# A nanobody against a putative Se/S carrier protein-like domain

The target was a putative Se/S carrier protein-like domain-containing protein from the Terrabacteria group, or possibly one domain of it.

Target sequence: MLRKKKPAFIIAFDATTQAMATDKLCAKNGLPGRLIPVPREITAGCGFAWKSAPEDKTILIEALTKEGIEWASTHILEI

Starting binder, a 113-residue nanobody: DVQLQASGGGSVQAGGSLRLSCVASQNILNLDTIGWYRQVPGSQRERVALISPSTIIYAGSVEGRFTISRDNAKNSIYLQMNNLKPEDSAVYYCRAFRNRWYWGQGTQVTVSS

Here is the predicted structure of the unmutated complex.
């Protein structure tokens, strides 16, 4: 059975280093999500974005803030 | 969407103190992060301090001397700058995040020897 699209939380980045740092941080700390190719709806400096669930926004933003990782924008998209 | 107005800059002697204020046009509790950046002419803006609901971070060069705080009733954040040094001289900007980043106008801080 094919799964229907559902809302996703997306973090877009200005640079690949930001995306890679996010991936390492999340792996180290067991944080949700994964890198995806940036959705075409989003204009970003980096070709990768972080994808997670909408309920993960607060924990992810707090973690990036605490680590000092900068990001470009966030979005809720159905993908 | 988010308008930010910074104030409180000025001139002080080294070792002095200043307090910067930034007023947001919307409820500050609706912002994911808010804080202060600074820029010396010819350089990129650098992060000074950020505050979020559960996190405060400082640049290493200001830690222990600067304190960020918020007053939710006034939709404001503050930067208390103590033991100021000439290298703290810069234009200070308030910056906030809600889906995207917003910048306020700068306020000049000048610290003389």
């Amino acid at each position: 059975m094919l799964r229907k699209k559902k809302p996703a939380f997306i973090i877009a980045f200005d640079a690949t280093t930001q995306a890679m740092a996010t991936d390492k941080l999340c792996a180290k700390n067991g944080l949700p999500g994964r890198l995806i190719p940036v959705p075409r709806e989003i204009t970003a400096g980096c070709g990768f974005a972080w994808k997670s669930a909408p309920e993960d926004k607060t924990i992810l933003i707090e973690a990036l803030t605490k680590e000092g990782i900068e990001w470009a924008s966030t979005h809720i998209l159905e993908i | 969407d988010v308008q930010l107005q910074a104030s409180g800059g000025g001139s002080v002697q080294a070792g002095g103190s200043l307090r910067l204020s930034c007023v947001a046009s919307q409820n500050i509790l609706n912002l994911d992060t808010i804080g202060w950046y600074r820029q010396v002419p010819g350089s990129q803006r650098e992060r000074v301090a950020l505050i979020s609901p559960s996190t405060i971070i400082y640049a290493g060069s200001v830690e222990g001397r600067f304190t960020i705080s918020r007053d939710n009733a006034k939709n404001s954040i503050y930067l208390q700058m103590n033991n100021l040094k000439p290298e703290d001289s810069a234009v200070y900007y308030c910056r906030a995040f809600r889906n995207r980043w917003y910048w306020g106008q700068g306020t000049q801080v000048t610290v003389s020897s």

The site comprised a target helix bearing K57, T58, I61, E62, T65 and K66, a loop from G68 to W71, and a strand bearing A72, S73 and T74. The binder's CDR1 and CDR2 loops faced the helix, its framework met the loop, and its CDR3 reached both loop and strand. Residues are numbered sequentially along each chain, without an antibody numbering scheme.

All structures and outcomes here were computed predictions, and none was measured in a laboratory. Each candidate was built from the best design so far, called the reference, and compared with it.

## CDR3 at the strand, CDR2 at the helix

Candidate 1 made the change N99→G in CDR3, which was predicted to leave the stability of the complex about the same. The binder's N99 had formed a backbone-to-backbone hydrogen bond with target T74, and glycine formed it too. Such a bond needs no side-chain atoms, which may be why asparagine was dispensable. The starting design remained the reference.

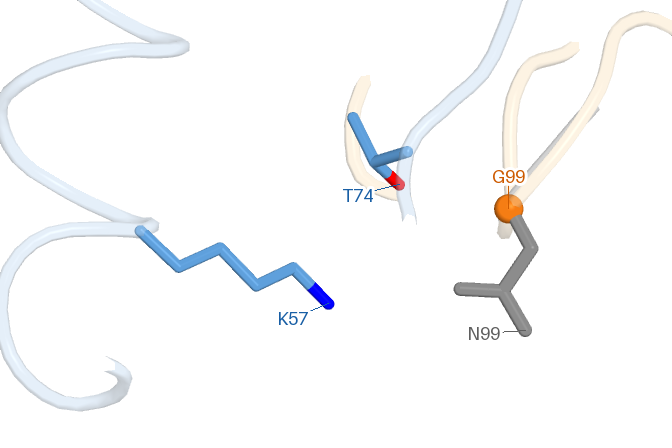
The binder's N99→G near target K57 and T74, with the old side chain in gray, the new one in orange and target residues in blue. These views use one predicted model apiece and draw its polar contacts as dashes; the description keeps to bonds found in a majority of the models.

Carrying S52→Y in CDR2 and N99→W in CDR3, candidate 2 formed a weaker predicted interaction than the reference and was set aside. The tryptophan kept the backbone bond and added packing against target T74, H75 and I76. The tyrosine lay against target I61 and E62 but gave up serine's hydrogen bond to E62, while binder T55 lost touch with target T65. Either change could have caused the decline.

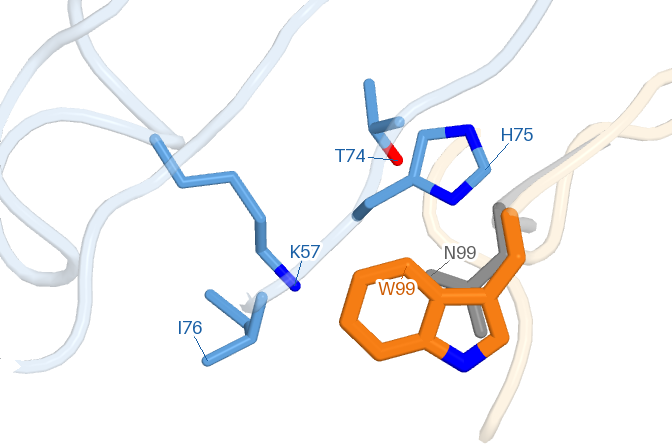
The binder's N99→W near target K57, T74, H75 and I76.

With F97→L and W101→L in CDR3, candidate 3 was predicted to be strongly disfavoured and was not kept. Binder F97 had covered target W71, S73 and T74, whereas L97 met E70 and W71. Binder W101 had rested on target W71 and A72 and hydrogen-bonded to the W71 backbone, whereas L101 only grazed target D14. The bond from binder N99 to target T74 also disappeared, suggesting that one or both rings helped hold CDR3 along the strand.

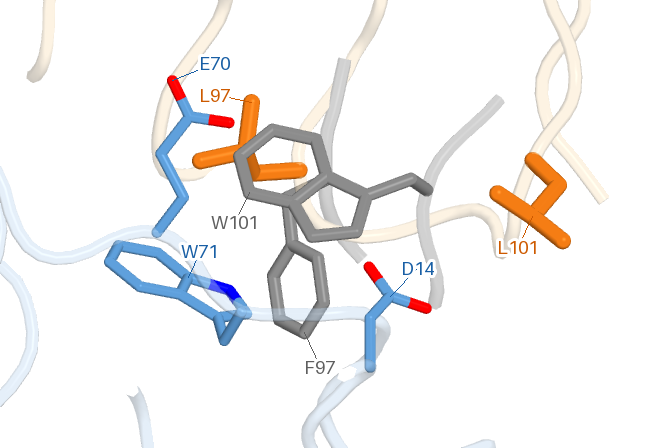
The binder's F97→L and W101→L near target D14, E70 and W71, with the old binder superimposed on the new pose.

Candidate 4, with S52→Q and F97→Y, fell far short of the reference in predicted binding and was dropped. The changes replaced the serine bonded to target E62 and the ring lying across the strand. The binder could not be placed reliably, so there were no new contacts to interpret.

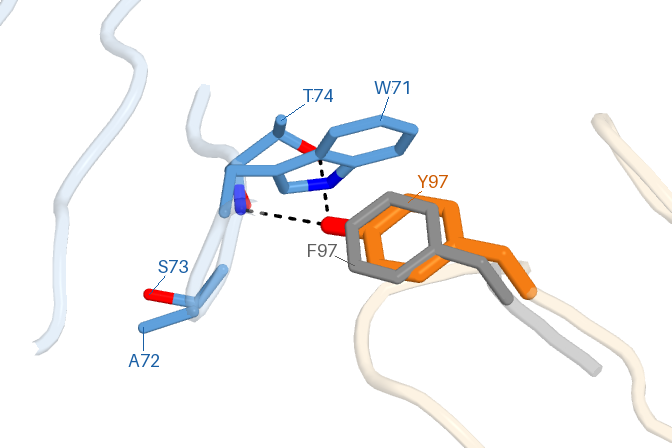
The binder's F97→Y near target W71, A72, S73 and T74.

## Charges, rings and hydrogen bonds across the site

There was reason to expect that D32→T in CDR1, candidate 5, made binding much weaker. Binder D32 had formed a salt bridge with target K57, which uncharged threonine cannot reproduce. Losing that pairing was a plausible cause, although no dependable model of the complex emerged. D32 stayed.

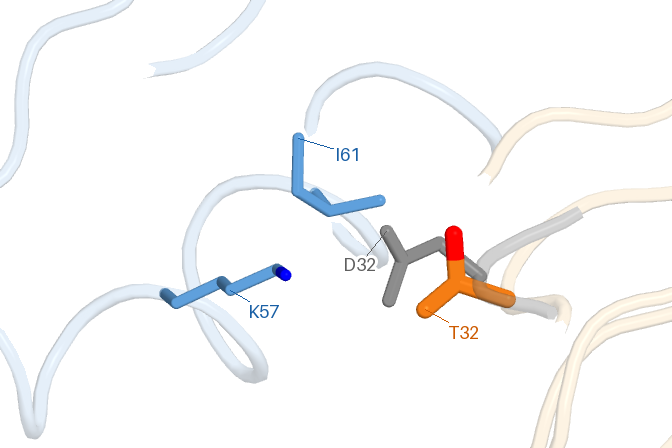
The binder's D32→T near target K57 and I61.

Candidate 6 combined S52→R and I57→E in CDR2, and the prediction flagged it as probably far looser than the reference. Its position on the target was uncertain. Arginine is much bulkier than the serine that had bonded to target E62, and glutamate put a charge where isoleucine had rested on target T65 and K66. Either might have disturbed the fit, and neither was kept.

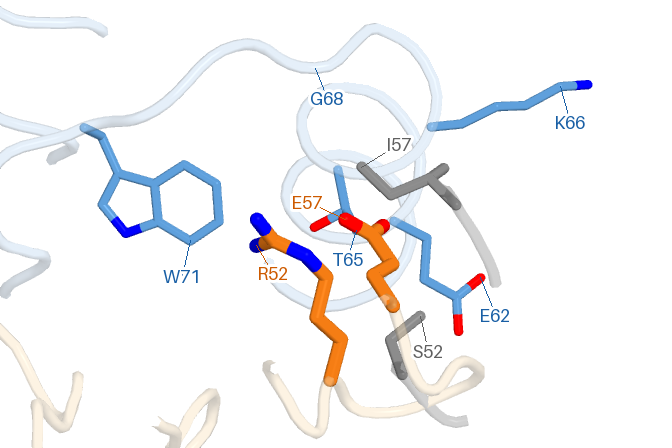
The binder's S52→R and I57→E near target E62, T65, K66, G68 and W71.

In candidate 7, W101→I was predicted to destabilize the complex greatly, and no trustworthy binding arrangement was found. Isoleucine lacks both the broad ring that had covered target W71 and A72 and the ring NH that can donate a hydrogen bond to a backbone carbonyl. The site probably depended on one or both features, and the binder retained W101.

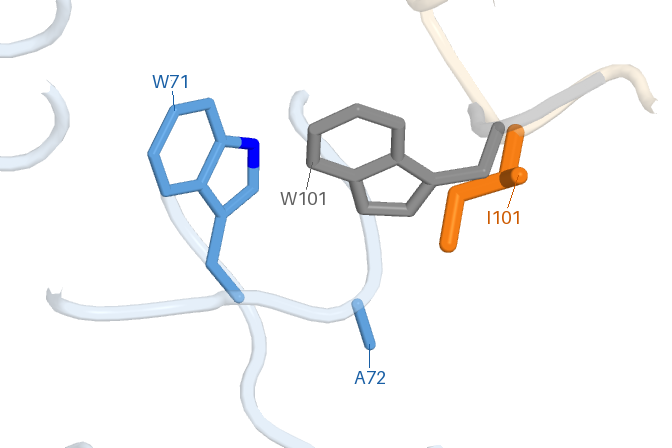
The binder's W101→I near target W71 and A72.

Carrying S52→L and F97→Y, candidate 8 formed a far weaker modelled interaction than the reference and was discarded. The leucine packed against target E62 and T65 without serine's hydrogen bond. The tyrosine preserved the ring's packing and added hydrogen bonds to target W71 and T74. Binder R47 and P53 gained contacts with the helix, but R47 left target G68 and binder Y37 lost its bond to target E70. The new contacts thus came with a wider rearrangement that could not be assigned to either change.

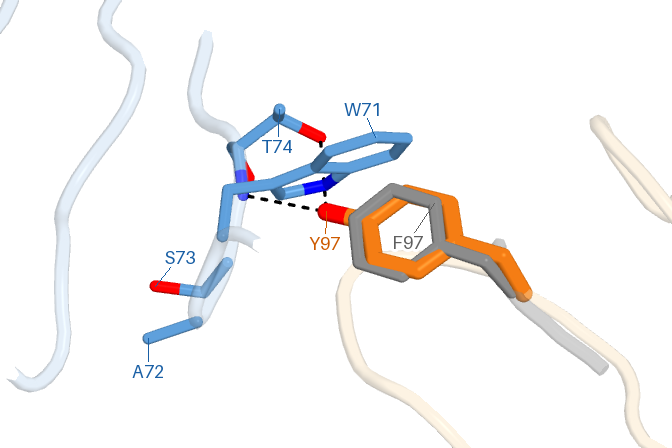
The binder's F97→Y near target W71, A72, S73 and T74.

Under F97→H, candidate 9, interaction with the target was predicted to be disfavoured. Histidine hydrogen-bonded to target W71 and still lay against W71 and T74, but no longer against S73. Binder T55 also parted from target T65. The smaller, more polar ring apparently covered the strand less well, and F97 was retained.

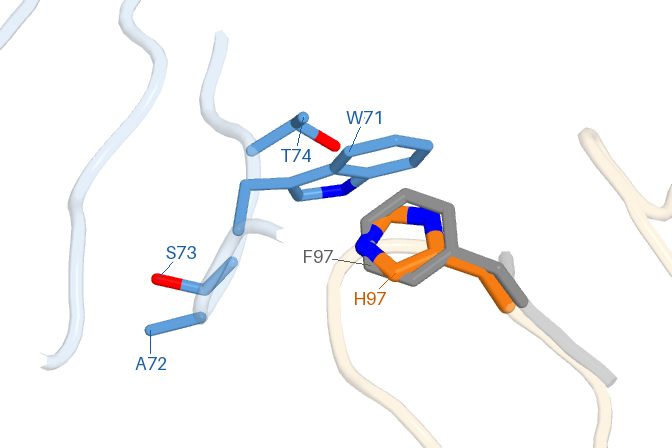
The binder's F97→H near target W71, A72, S73 and T74.

Candidate 10, with N99→I, underperformed the reference in computed binding and was set aside. The backbone bond to target T74 survived, although binder T55 again lost contact with target T65. Since glycine had been tolerated, the cost may have come from accommodating a branched, nonpolar side chain. The local contacts did not settle the matter.

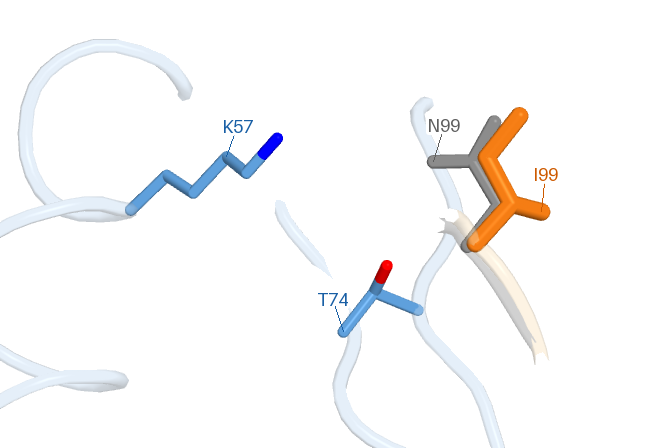
The binder's N99→I near target K57 and T74.

The change D32→E, candidate 11, was expected to make binding much weaker. Glutamate still formed the salt bridge with target K57, so the contacts did not explain the loss. Taken with the threonine result, this suggested that the position needed aspartate's short reach as well as its charge. The starting design was still the reference.

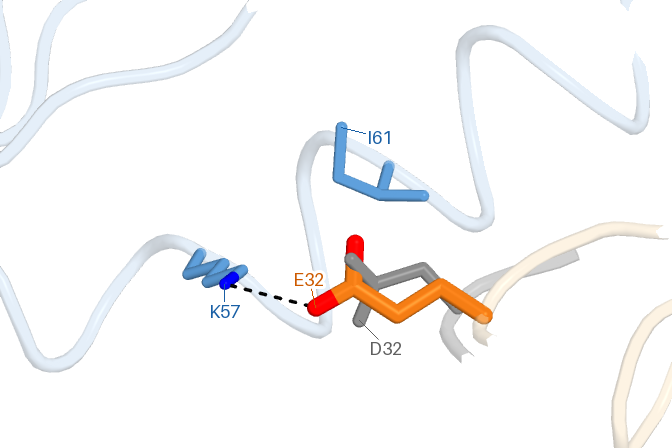
The binder's D32→E near target K57 and I61.

## The face of the helix

Candidate 12 paired S54→Y with I57→V in CDR2 and was flagged as probably tighter than the reference in the prediction. The tyrosine gave up serine's side-chain hydrogen bond to target E62 but kept the backbone one, and it laid its ring against target T58 and E62. Valine touched target T65 and K66 as isoleucine had. Binder R47 lost its bond to the target G68 backbone, and binder T55 its packing on target T65. The added ring contact may have outweighed these losses, though neither change was tested alone. Both entered the new reference.

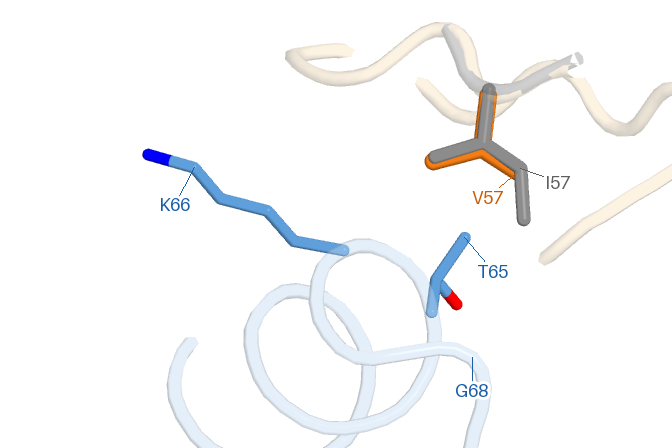
The binder's I57→V near target T65, K66 and G68.

In candidate 13, P53→L in CDR2 was predicted to stabilize the complex. Proline had only brushed target E62, whereas leucine hydrogen-bonded to it through the binder's backbone. Proline has no backbone NH to donate, so the gain plausibly came from supplying that group beside an acidic residue. L53 was carried forward.

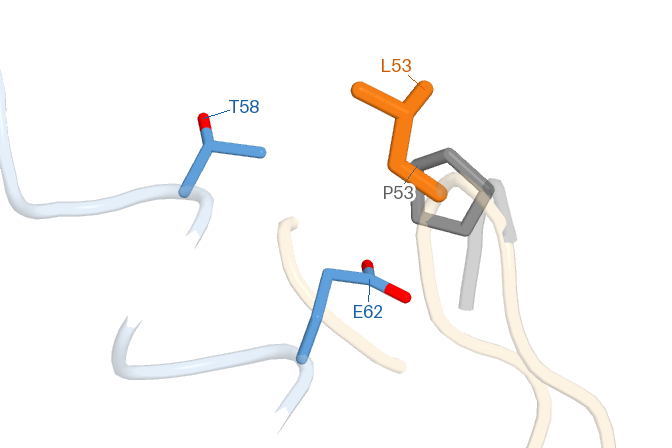
The binder's P53→L near target T58 and E62.

Carrying T33→A in CDR1, candidate 14 formed a stronger predicted interaction than the reference and replaced it. Binder T33, which touched target T65 in the starting design, had by then come to rest on target W71. Alanine made no consistent contact, but binder T55 regained its packing against target T65. The smaller side chain may have let neighbouring residues settle more comfortably on the helix.

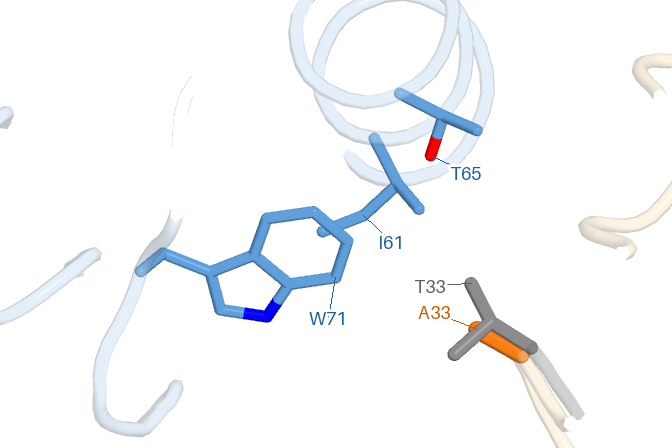
The binder's T33→A near target I61, T65 and W71.

Under S52→H, candidate 15, binding was predicted to be strongly disfavoured. Serine had hydrogen-bonded to target E62 and touched T65, while histidine spread over target T58, I61, E62 and T65 without that bond. Binder L53 and Y54 also lost their backbone bonds to E62, and Y54 left target T58. The extra bulk probably disrupted the way CDR2 cradled the glutamate, a reading consistent with every earlier candidate that enlarged this position. S52 stayed.

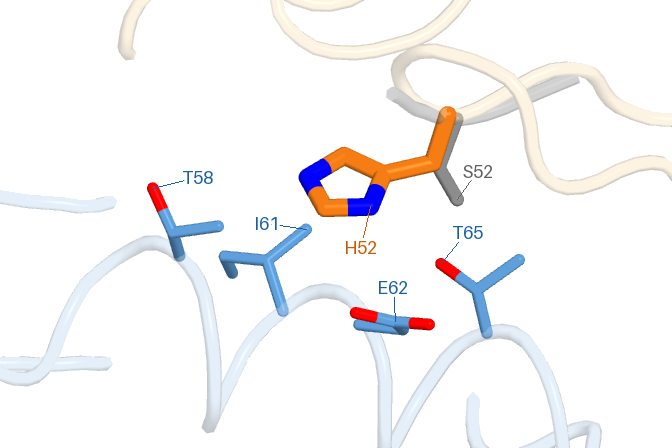
The binder's S52→H near target T58, I61, E62 and T65.

## Aromatic positions over the helix and strand

Candidate 16, with Y54→W, roughly matched the reference in predicted binding. Tryptophan kept the packing against target T58 and E62 and the backbone bond to E62, while binder A33 came into contact with target W71. The larger ring seemed to offer no advantage, so Y54 remained.

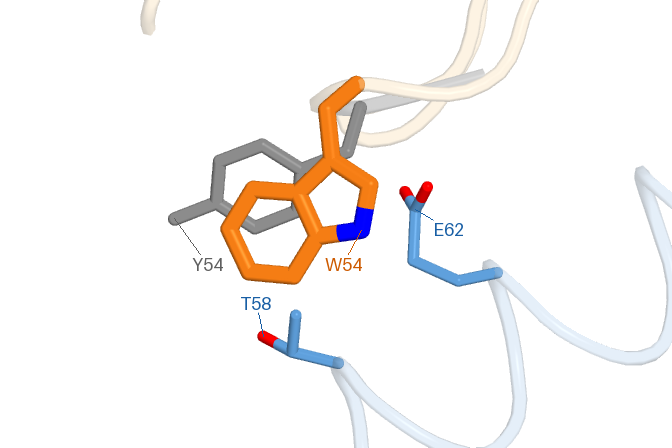
The binder's Y54→W near target T58 and E62.

There was reason to expect much weaker binding from candidate 17, which combined F97→Q and W101→L. Glutamine touched target W71 and bonded to its backbone but left S73 and T74, and leucine reached only target A72. Binder D32 and A33 gained contacts with target T74 and W71 respectively, yet binder N99 lost its bond to T74 and binder V57 left target K66. As in candidate 3, removing both rings appeared to unseat CDR3, and the pair was rejected.

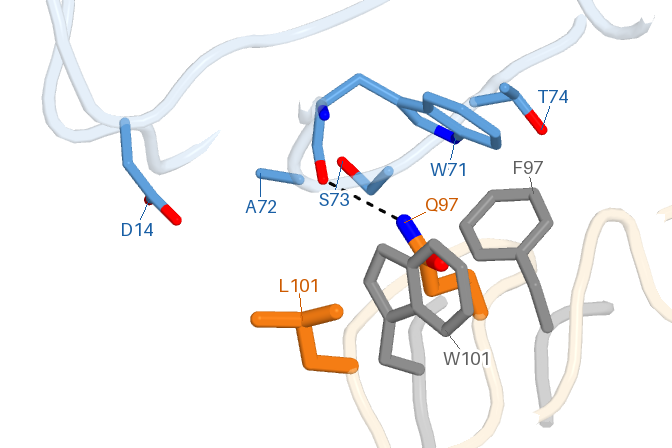
The binder's F97→Q and W101→L near target D14, W71, A72, S73 and T74.

In candidate 18, F97→Y alone was predicted to destabilize the complex greatly. The ring still covered target W71, S73 and T74, and the added hydroxyl hydrogen-bonded to T74, including its backbone. However, the backbone bond from binder N99 to T74 vanished. The hydroxyl may have competed with it, but that bond had survived the same tyrosine in candidate 8, so competition was at most a partial explanation. F97 was kept.

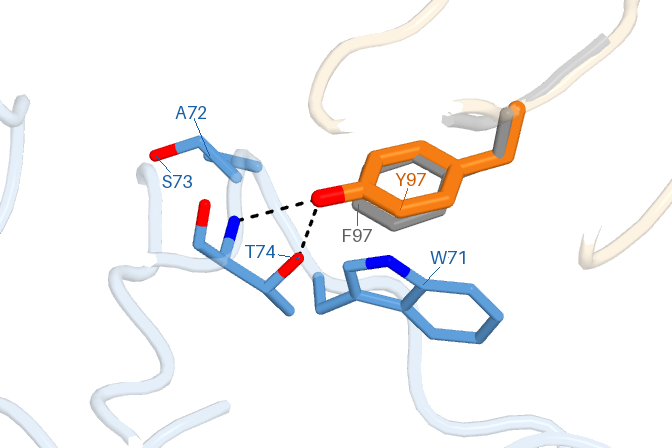
The binder's F97→Y near target W71, A72, S73 and T74.

Candidate 19, Y54→F, was flagged as probably indistinguishable from the reference in computed binding. Phenylalanine preserved the packing against target T58 and E62 and the backbone bond to E62, implying that tyrosine's hydroxyl contributed little. The reference was unchanged.

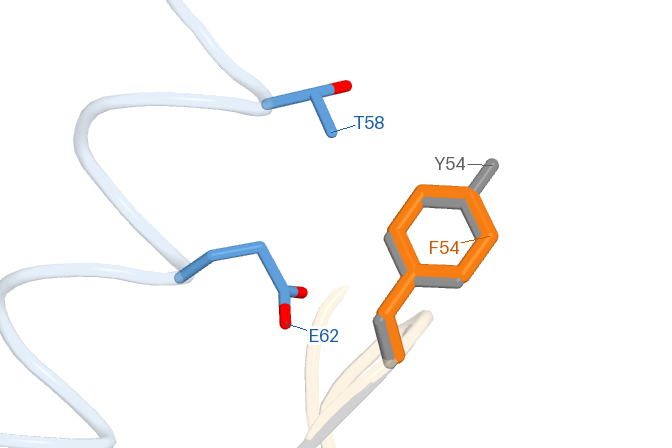
The binder's Y54→F near target T58 and E62.

## The interface as a whole

The best design was candidate 14, which carried T33→A, P53→L, S54→Y and I57→V and was predicted to bind far better than the starting design, with a confidently modelled interface.

Final sequence: DVQLQASGGGSVQAGGSLRLSCVASQNILNLDAIGWYRQVPGSQRERVALISLYTIVYAGSVEGRFTISRDNAKNSIYLQMNNLKPEDSAVYYCRAFRNRWYWGQGTQVTVSS

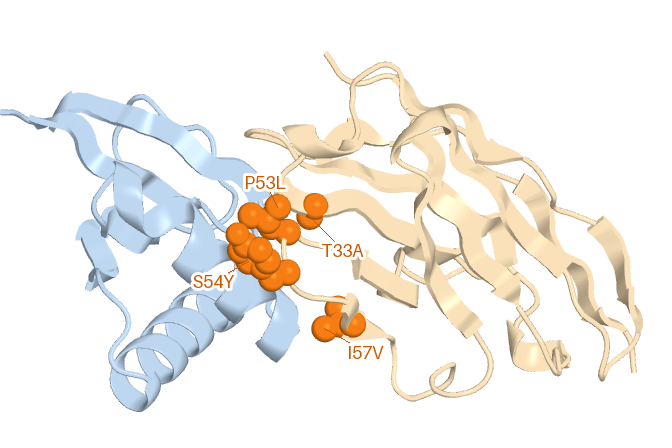
The whole final complex, with the target in pale blue, the binder in pale orange and the side chains that differ from the start as orange spheres.

At the helix, the predictions favoured a CDR2 that surrounded target E62 with hydrogen bonds, from the side chains of binder S52 and T55 and the backbone of positions 53 to 55. That meant a small serine at 52 and a residue with a backbone NH, here leucine, at 53. Tyrosine, phenylalanine and tryptophan served about equally at binder position 54, alongside a nonpolar valine at 57. In CDR1, the preference was for a small alanine at 33 and for aspartate at 32, opposite target K57.

At the loop and strand, the predictions favoured keeping the binder's F97 and W101 against target W71 to T74. Binder position 99 bonded through its backbone and tolerated glycine but fared worse with isoleucine. Binder Y37, R47 and R95 met target E70 with a hydrogen bond and salt bridges, although they were never varied.

The binder changes to avoid, by these predictions, were added bulk at 52, a more polar ring at 97, an aliphatic replacement at 101, and a neutral or longer side chain at 32. Extra contacts at a changed position were a poor guide when they came at the expense of hydrogen bonds that its neighbours had already made.